Substitutions in an antibody Fv against a MarR family regulator

An arginine on one helix of the target, a MarR family DNA-binding transcriptional regulator, sits amid the antibody's CDR-H3 contacts, with an aspartate beside it and a lysine one turn along. All structures and binding outcomes here are predictions from modeled complexes, not measurements.

Target: MELHDCMNFLLSVSQNKVFKHFSKLLQEYKLTPAQYGVLNCLWQDGALSPKQIGALLHLEAPTVSGILDRMQKADLIERSIDENSRRNVWVIPTEKANAMKDPIEKVTQQLNTVVLKDLADDETLVLKKALTTIITSDFHEDV

Starting Fv: VH: QVQLVQSGAEVKKPGSSVKVSCKASGGTYIIYGISWVRQAPGQGLEWMGGIDTLDGKTNYAQKFQGRVTITADESSAYMELSSLRSEDTAVYYCATEDGRYGLEYFAYWGQGTLVTVSS VL: DIQMTQSPSTLSASVGDRVTITCRASQNINDELAWYQQKPGKAPNLLIYKASILHTGVPSRFSGSGSGTEFTLTISSLQPDDLATYYCQQYYDNYTFGQGTKVEVK

This is the structural model for those sequences.
Amino acid sequence: MELHDCMNFLLSVSQNKVFKHFSKLLQEYKLTPAQYGVLNCLWQDGALSPKQIGALLHLEAPTVSGILDRMQKADLIERSIDENSRRNVWVIPTEKANAMKDPIEKVTQQLNTVVLKDLADDETLVLKKALTTIITSDFHEDV
Amino acid sequence: QVQLVQSGAEVKKPGSSVKVSCKASGGTYIIYGISWVRQAPGQGLEWMGGIDTLDGKTNYAQKFQGRVTITADESSAYMELSSLRSEDTAVYYCATEDGRYGLEYFAYWGQGTLVTVSS
Amino acid sequence: DIQMTQSPSTLSASVGDRVTITCRASQNINDELAWYQQKPGKAPNLLIYKASILHTGVPSRFSGSGSGTEFTLTISSLQPDDLATYYCQQYYDNYTFGQGTKVEVK
Repeated sequence: MELHDCMNFLLSVSQNKVFKHFSKLLQEYKLTPAQYGVLNCLWQDGALSPKQIGALLHLEAPTVSGILDRMQKADLIERSIDENSRRNVWVIPTEKANAMKDPIEKVTQQLNTVVLKDLADDETLVLKKALTTIITSDFHEDV
Repeated sequence: QVQLVQSGAEVKKPGSSVKVSCKASGGTYIIYGISWVRQAPGQGLEWMGGIDTLDGKTNYAQKFQGRVTITADESSAYMELSSLRSEDTAVYYCATEDGRYGLEYFAYWGQGTLVTVSS
Repeated sequence: DIQMTQSPSTLSASVGDRVTITCRASQNINDELAWYQQKPGKAPNLLIYKASILHTGVPSRFSGSGSGTEFTLTISSLQPDDLATYYCQQYYDNYTFGQGTKVEVK
């Protein structure tokens, strides 16, 4: 198999290129792409537990916990303990984080414009459908 | 993988200064923080300070406040220690946080730079 | 500064022994604790982060536990390759290392 036909290679190089560009655009707001992911979940769905955030972002519990620790130190989120269960932690964005919502939405539109600029509209549609299918697919080897 | 390569060993006289460099290369990650950790002969690890590469903000351990200056550019970090004493003889390491998610432990370390302070 | 106190300072054990190293923080650091292994003449290597999570490539005989102020590194069956000095390190507020624990073979 030629390297340019390898899905792992194509996705890894593409992801790295998009990740670096997004990180540069986010630098003005002192955010990382992972922190944006957390805030987007909270802006869309409201208060979430760390487990729910992990499920939405496809991240393991220790990784989510580490991201949240850094975000709390940066005053981007608050964590509160559910009075009915000490194991339940709810995450909410701060006023500082909420003030960034509209500017960050513009940044993500800028990112998509740059990333997709050389694709036709039908190519973009197929790409998003294909990537979504891969994300939701179960990679277990049946039979 | 991120690789951290440091400048070579130095011999200094008491009262002078030393500047150690740390160059980051390789890997697909972004480096969010670089710290400097020293180890005197036969002694433990001692964090000196670090720099946040997103905003250039520095933090220093109380012991080194006023004597250490940490700076960074696009691919490198620098640690300068002034008013050197014989007790500053040590191996100086740079270390970085996890670059993919910005986690705050030291996943990558430089090879170390021996600084010897003697008359 | 948050102080980290390791015990013991030196530990002698035989190959195959269960080895336990403890680390105490001067205040609550939640689970923001890492463990490092250092061999003579080499830079430290990350073993464990978030008190209990093994870094990629670390043998499963290493484990970590604890939260708050009390933490433990365990080597379930000591191997010759594990002869090193071990350091705990908090990353809750800046960084502080324990003084180290040197593991020697009897």

Binder residues are marked VH or VL and numbered sequentially along each chain; unmarked residues belong to the target. Each trial is compared with the baseline, the best design so far.

Trial 1. The VH G102F variant is predicted to bind far worse than the starting design. VH Gly102, in CDR-H3, hydrogen bonds to Arg70 through its backbone. With phenylalanine there, the complex cannot be modeled reliably, so the cause is unclear.

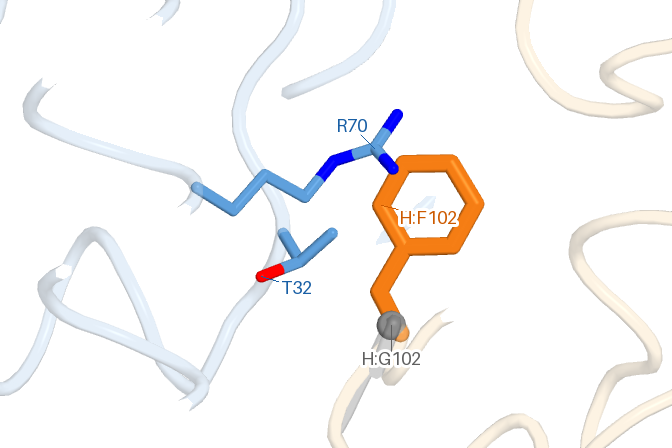
VH G102F near Thr32 and Arg70, with the old side chain gray, the new one orange and target residues blue. These views use one predicted model apiece and draw its polar contacts as dashes; a bond that most other predictions lack is treated as absent in the text.

Trial 2. The computed change in binding for VH E104G is a large decrease. VH Glu104, in CDR-H3, lies against Arg70 and forms a salt bridge with Lys73. The variant has no dependable pose, but glycine offers neither charge nor side chain to this basic patch, a plausible cause.

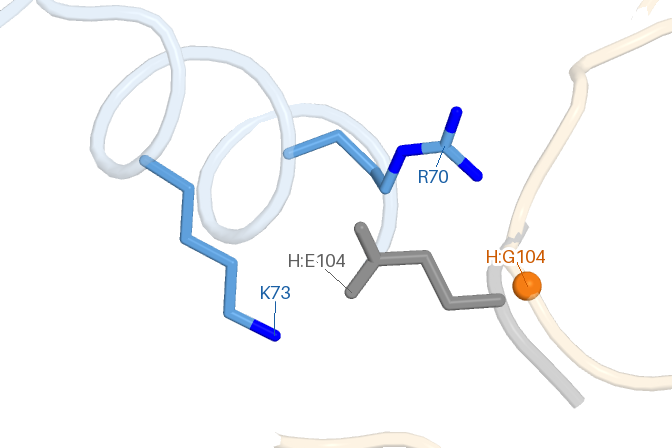
VH G102's neighbor two positions along, substituted as VH E104G, with Arg70 and Lys73.

Trial 3. With VH D55P, predicted binding suffers badly. VH Asp55, in CDR-H2, rests against Lys30 in a target loop. Proline removes a negative charge near that lysine and restricts the backbone. Either might matter, but the variant's placement is too uncertain to tell.

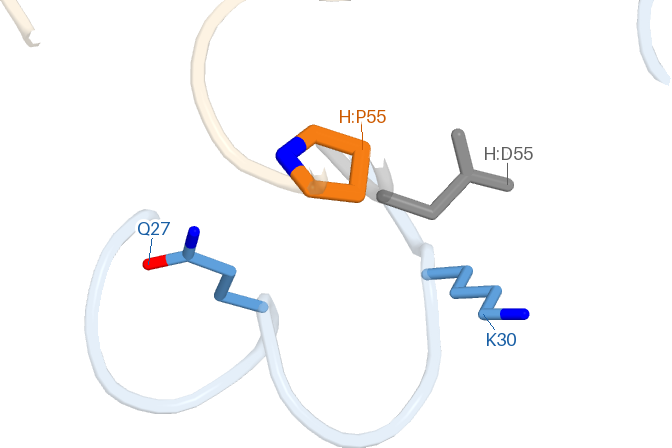
VH D55P laid onto the earlier design's pose, with Gln27 and Lys30.

Trial 4. Against the baseline, VL I53V likely wins on predicted binding. This CDR-L2 position touches Pro62 as either isoleucine or valine, and VH Leu54 gains contact with Lys30. The shorter side chain may let the Fv settle slightly differently while keeping a nonpolar surface against the proline. VL Val53 is carried forward.

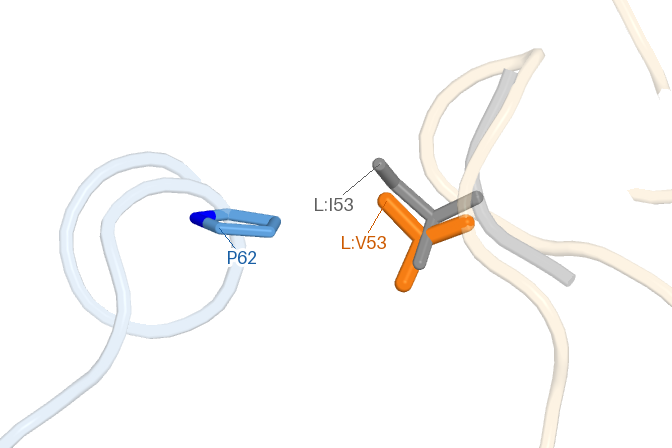
VL I53V beside Pro62.

Trial 5. The VH G102F variant, now with VL Val53, is predicted to bind worse than the baseline. Phenylalanine lies against Thr32 and Arg70, and VH Glu104 gains a salt bridge to Arg70, but the glycine's backbone hydrogen bond disappears. The ring evidently fits, yet the new contacts seem not to repay that loss.

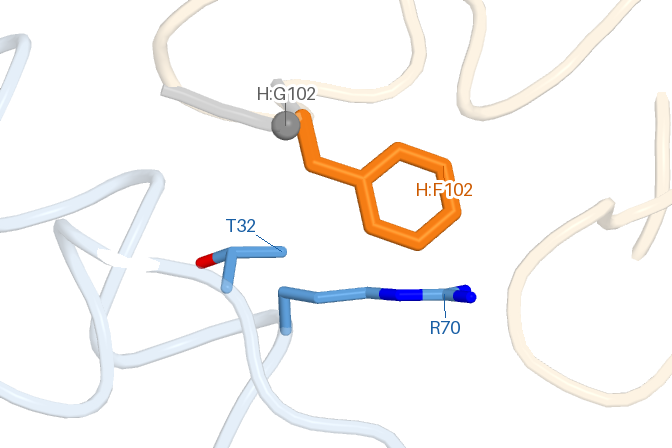
VH G102F with Thr32 and Arg70.

Trial 6. For VL D31Y, the computed effect on binding is a steep drop. VL Asp31, in CDR-L1, sits close to the like-charged Asp69, so removing its charge might seem helpful. The tyrosine variant yields no trustworthy pose, however, and the contacts do not explain the result.

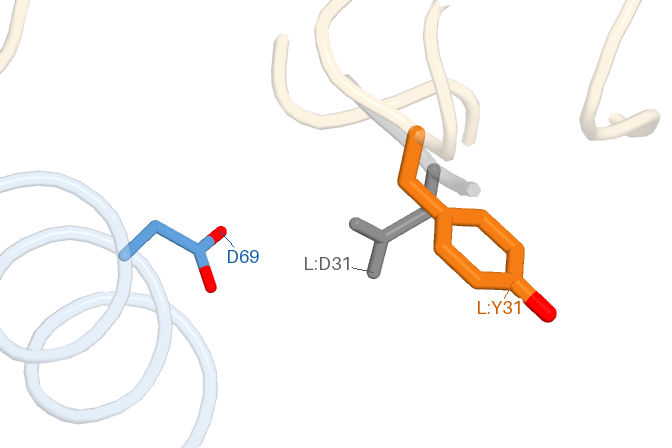
VL D31Y near Asp69.

Trial 7. Under VH E104Y, modeled binding weakens sharply. The glutamate touches both Arg70 and Lys73 and pairs its charge with the lysine. No reliable arrangement emerges for tyrosine. As with glycine, the missing carboxylate is the likely problem.

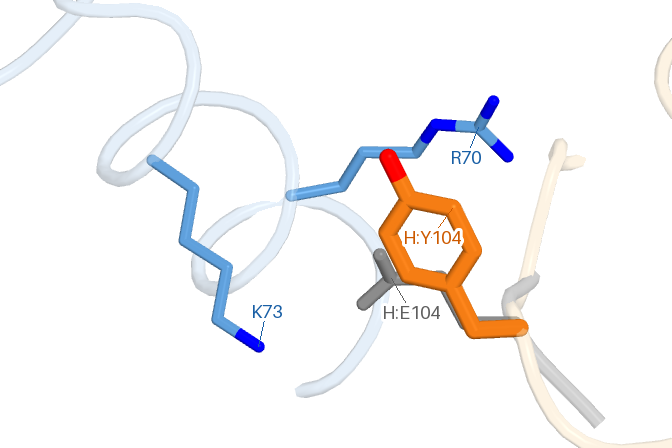
VH E104Y with Arg70 and Lys73.

Trial 8. VL K50R is expected to lose heavily to the baseline on binding. VL Lys50, in CDR-L2, hydrogen bonds to Ser65 and forms a salt bridge with Asp69. Arginine keeps the charge but leaves the pose unresolved. Its broader, flat tip may not suit the geometry that lets lysine reach both partners.

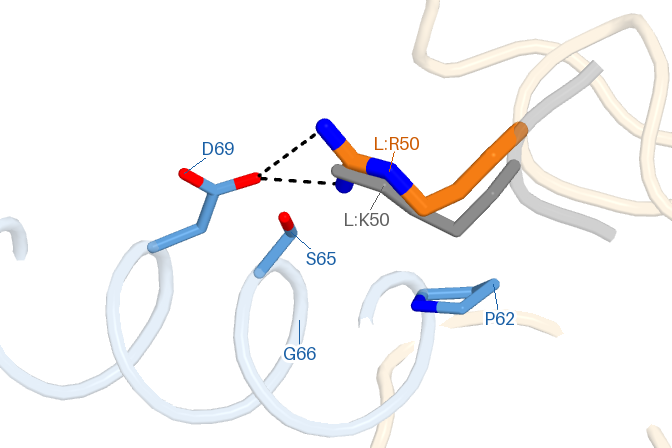
VL K50R among Pro62, Ser65, Gly66 and Asp69.

Trial 9. The VL Y49W variant is predicted to bind better than the baseline. VL Tyr49, a framework residue just before CDR-L2, makes no consistent target contact. Tryptophan reaches Pro62, and neighboring VL Lys50 now also packs against Ser65. Proline rings stack well on aromatic faces, and the larger indole probably fills space that tyrosine leaves open. VL Trp49 joins the baseline.

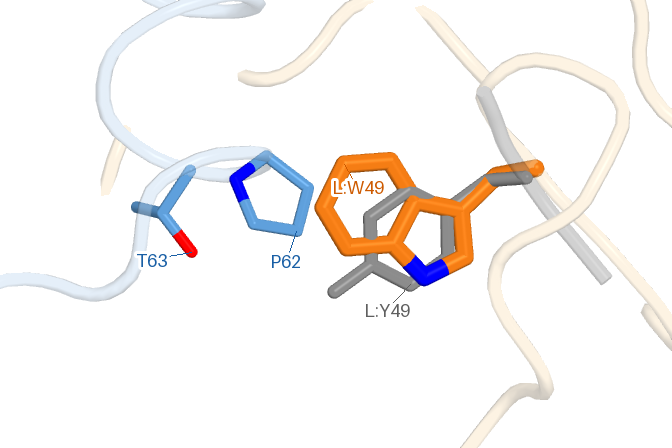
VL Y49W near Pro62 and Thr63.

Trial 10. The predicted change in binding for VH Y101R is a large decrease. VH Tyr101, in CDR-H3, covers Leu59, Thr63 and Ile67, whereas arginine makes only a hydrogen bond to Thr63. Elsewhere, VH Arg100 gains hydrogen bonds to Gln15 and Asn16, and VL Lys50 touches Pro62. These additions apparently cannot replace a ring on a largely hydrophobic patch.

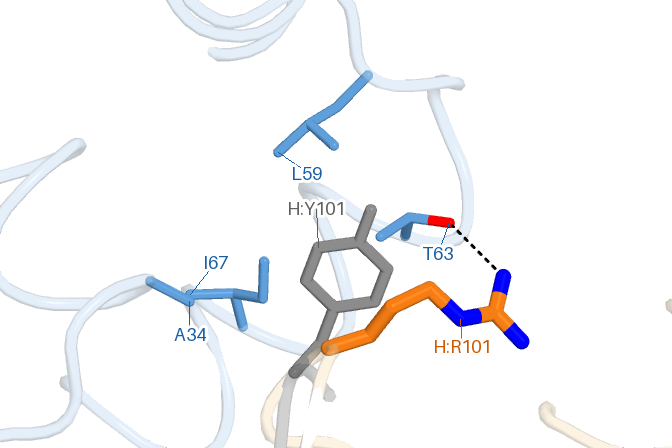
VH Y101R with Ala34, Leu59, Thr63 and Ile67.

Trial 11. With VL W49F, computed binding falls markedly. Phenylalanine still touches Pro62, but VL Lys50 loses its packing against Ser65. That packing is also absent with tyrosine, which suggests that the larger indole both covers the proline and helps position the lysine.

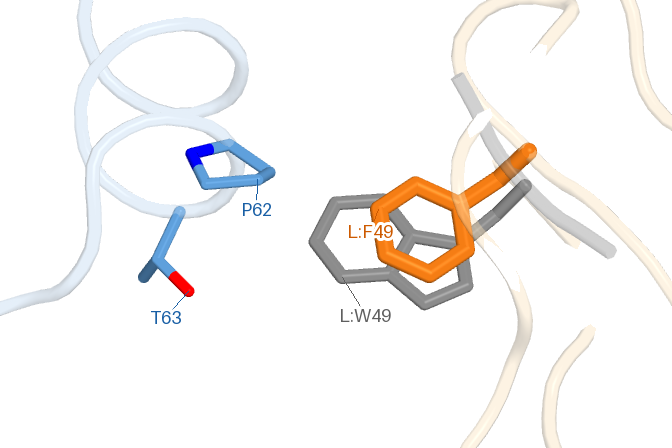
VL W49F near Pro62 and Thr63.

Trial 12. Against the baseline, VH L103T likely loses by a wide margin on predicted binding. Both residues at this CDR-H3 position touch Gly66, so the contacts alone do not explain it. Glycine leaves a flat spot on the helix, which leucine may fill better than the shorter, polar threonine.

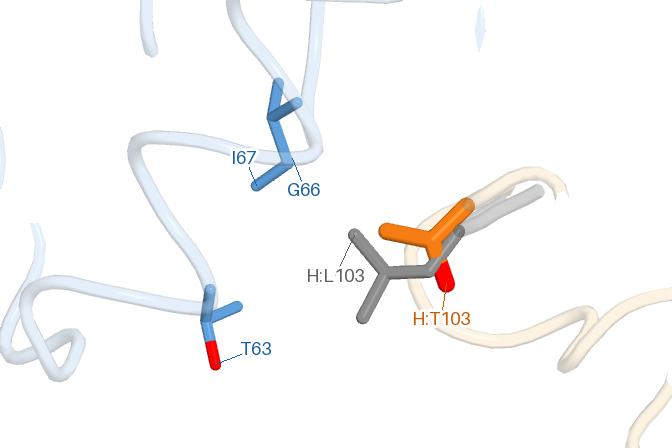
VH L103T with Thr63, Gly66 and Ile67.

Trial 13. The VH E104Y variant, now alongside VL Trp49, is predicted to bind worse than the baseline. Tyrosine keeps the contact with Arg70 but cannot form the salt bridge to Lys73. VL Tyr91 also loses its backbone hydrogen bond to that lysine, while VL Lys50 picks up Pro62. The glutamate may hold Lys73 in place for its VL partners.

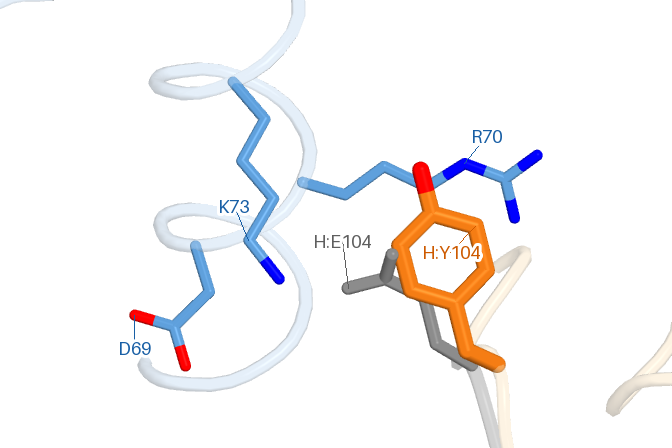
VH E104Y with Asp69, Arg70 and Lys73.

Trial 14. For VH Y32V, computed binding shows essentially no change. VH Tyr32, in CDR-H1, contacts Phe19 and Thr32. Valine keeps only Thr32, and VL Lys50 again gains Pro62. The ring appears dispensable here, but with no advantage to valine, the baseline keeps tyrosine.

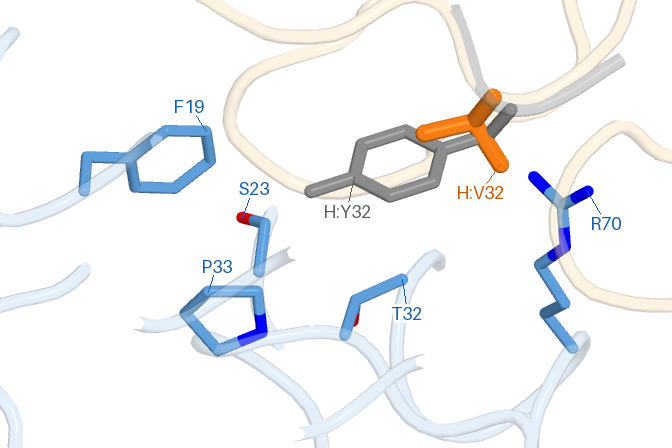
VH Y32V among Phe19, Ser23, Thr32, Pro33 and Arg70.

Trial 15. With VH G102Y, predicted binding improves. In place of glycine's backbone hydrogen bond, tyrosine packs against Thr32 and Arg70 and makes its own hydrogen bond to the arginine. In CDR-H2, VH Asp52 gains a salt bridge to Arg70 and VH Thr53 a backbone hydrogen bond to Gln27. Phenylalanine gives similar packing without the hydrogen bond, so the hydroxyl probably makes the difference, although the baselines differ. VH Tyr102 is kept.

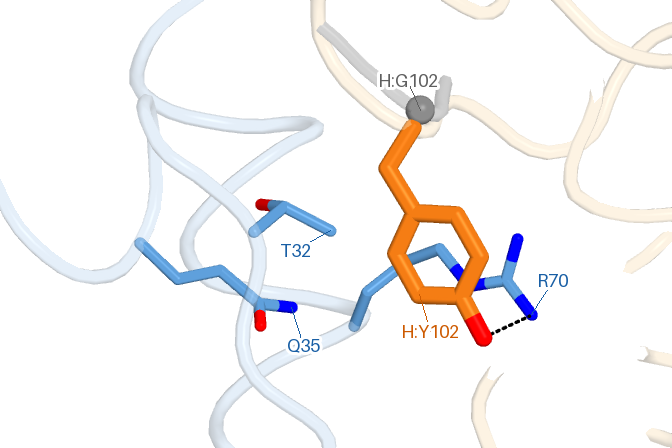
VH G102Y with Thr32, Gln35 and Arg70.

Trial 16. VH L54P is expected to fall far behind the baseline on binding. VH Leu54, in CDR-H2, spreads across Gln27, Lys30, Leu31 and Thr32. Proline only grazes Gln27, and a new contact between VH Ile30 and Phe19 does not compensate. The compact ring probably lacks leucine's reach and may also reshape the loop.

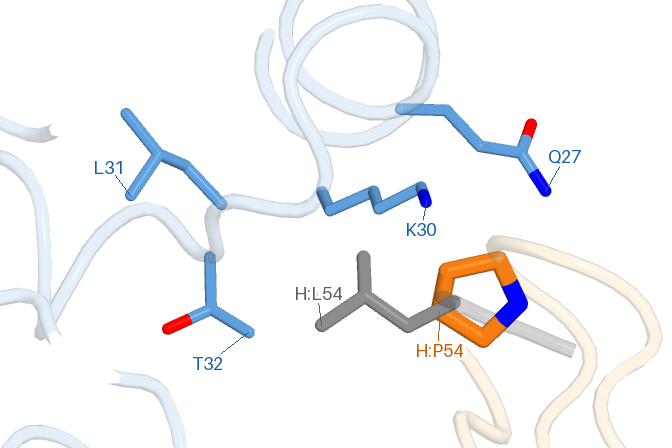
VH L54P with Gln27, Lys30, Leu31 and Thr32.

The best design overall combines VL I53V, VL Y49W and VH G102Y. It is predicted to bind far better than the start, and its interface is modeled with confidence.

Final Fv: VH: QVQLVQSGAEVKKPGSSVKVSCKASGGTYIIYGISWVRQAPGQGLEWMGGIDTLDGKTNYAQKFQGRVTITADESSAYMELSSLRSEDTAVYYCATEDGRYYLEYFAYWGQGTLVTVSS VL: DIQMTQSPSTLSASVGDRVTITCRASQNINDELAWYQQKPGKAPNLLIWKASVLHTGVPSRFSGSGSGTEFTLTISSLQPDDLATYYCQQYYDNYTFGQGTKVEVK

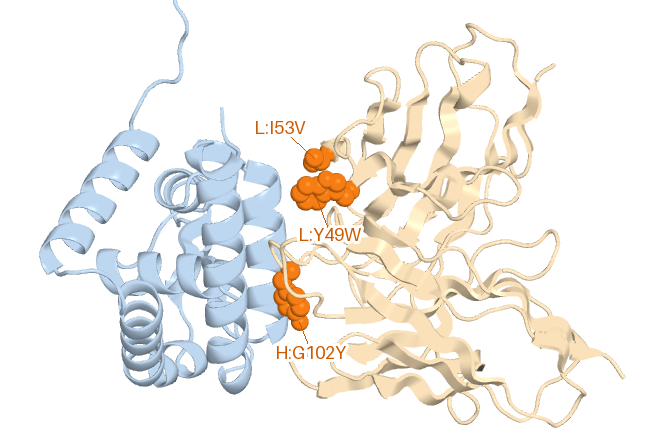
The final complex, with the target pale blue, the binder pale orange and side chains that differ from the start as orange spheres.

The predictions favor a binder that meets Arg70 and Lys73 with acidic groups and hydrogen bonds. VH Glu104 bridges both in the final model, and tyrosine at VH 102 both packs and hydrogen bonds at Arg70. VH Asp52, VH Glu97, VL Glu32 and the backbones of VL Tyr91 and Tyr92 complete this network, though none is tested by substitution. Ser65 and Asp69 are better served by lysine than arginine at VL 50.

Around this charged center, the models favor well-fitted nonpolar surfaces: tryptophan at VL 49 and valine at VL 53 against Pro62, tyrosine at VH 101 over Leu59 and Ile67, leucine at VH 103 over Gly66, and leucine at VH 54 along the loop from Lys30 to Thr32. VH 32 tolerates a smaller side chain.

The predictions argue against removing the acid at VH 104, phenylalanine at VH 102, a smaller ring at VL 49, arginine at VH 101, threonine at VH 103 and proline at VH 54 or 55. The like-charge pairing of VL Asp31 with Asp69 remains, but tyrosine, the only replacement tried, is strongly disfavored.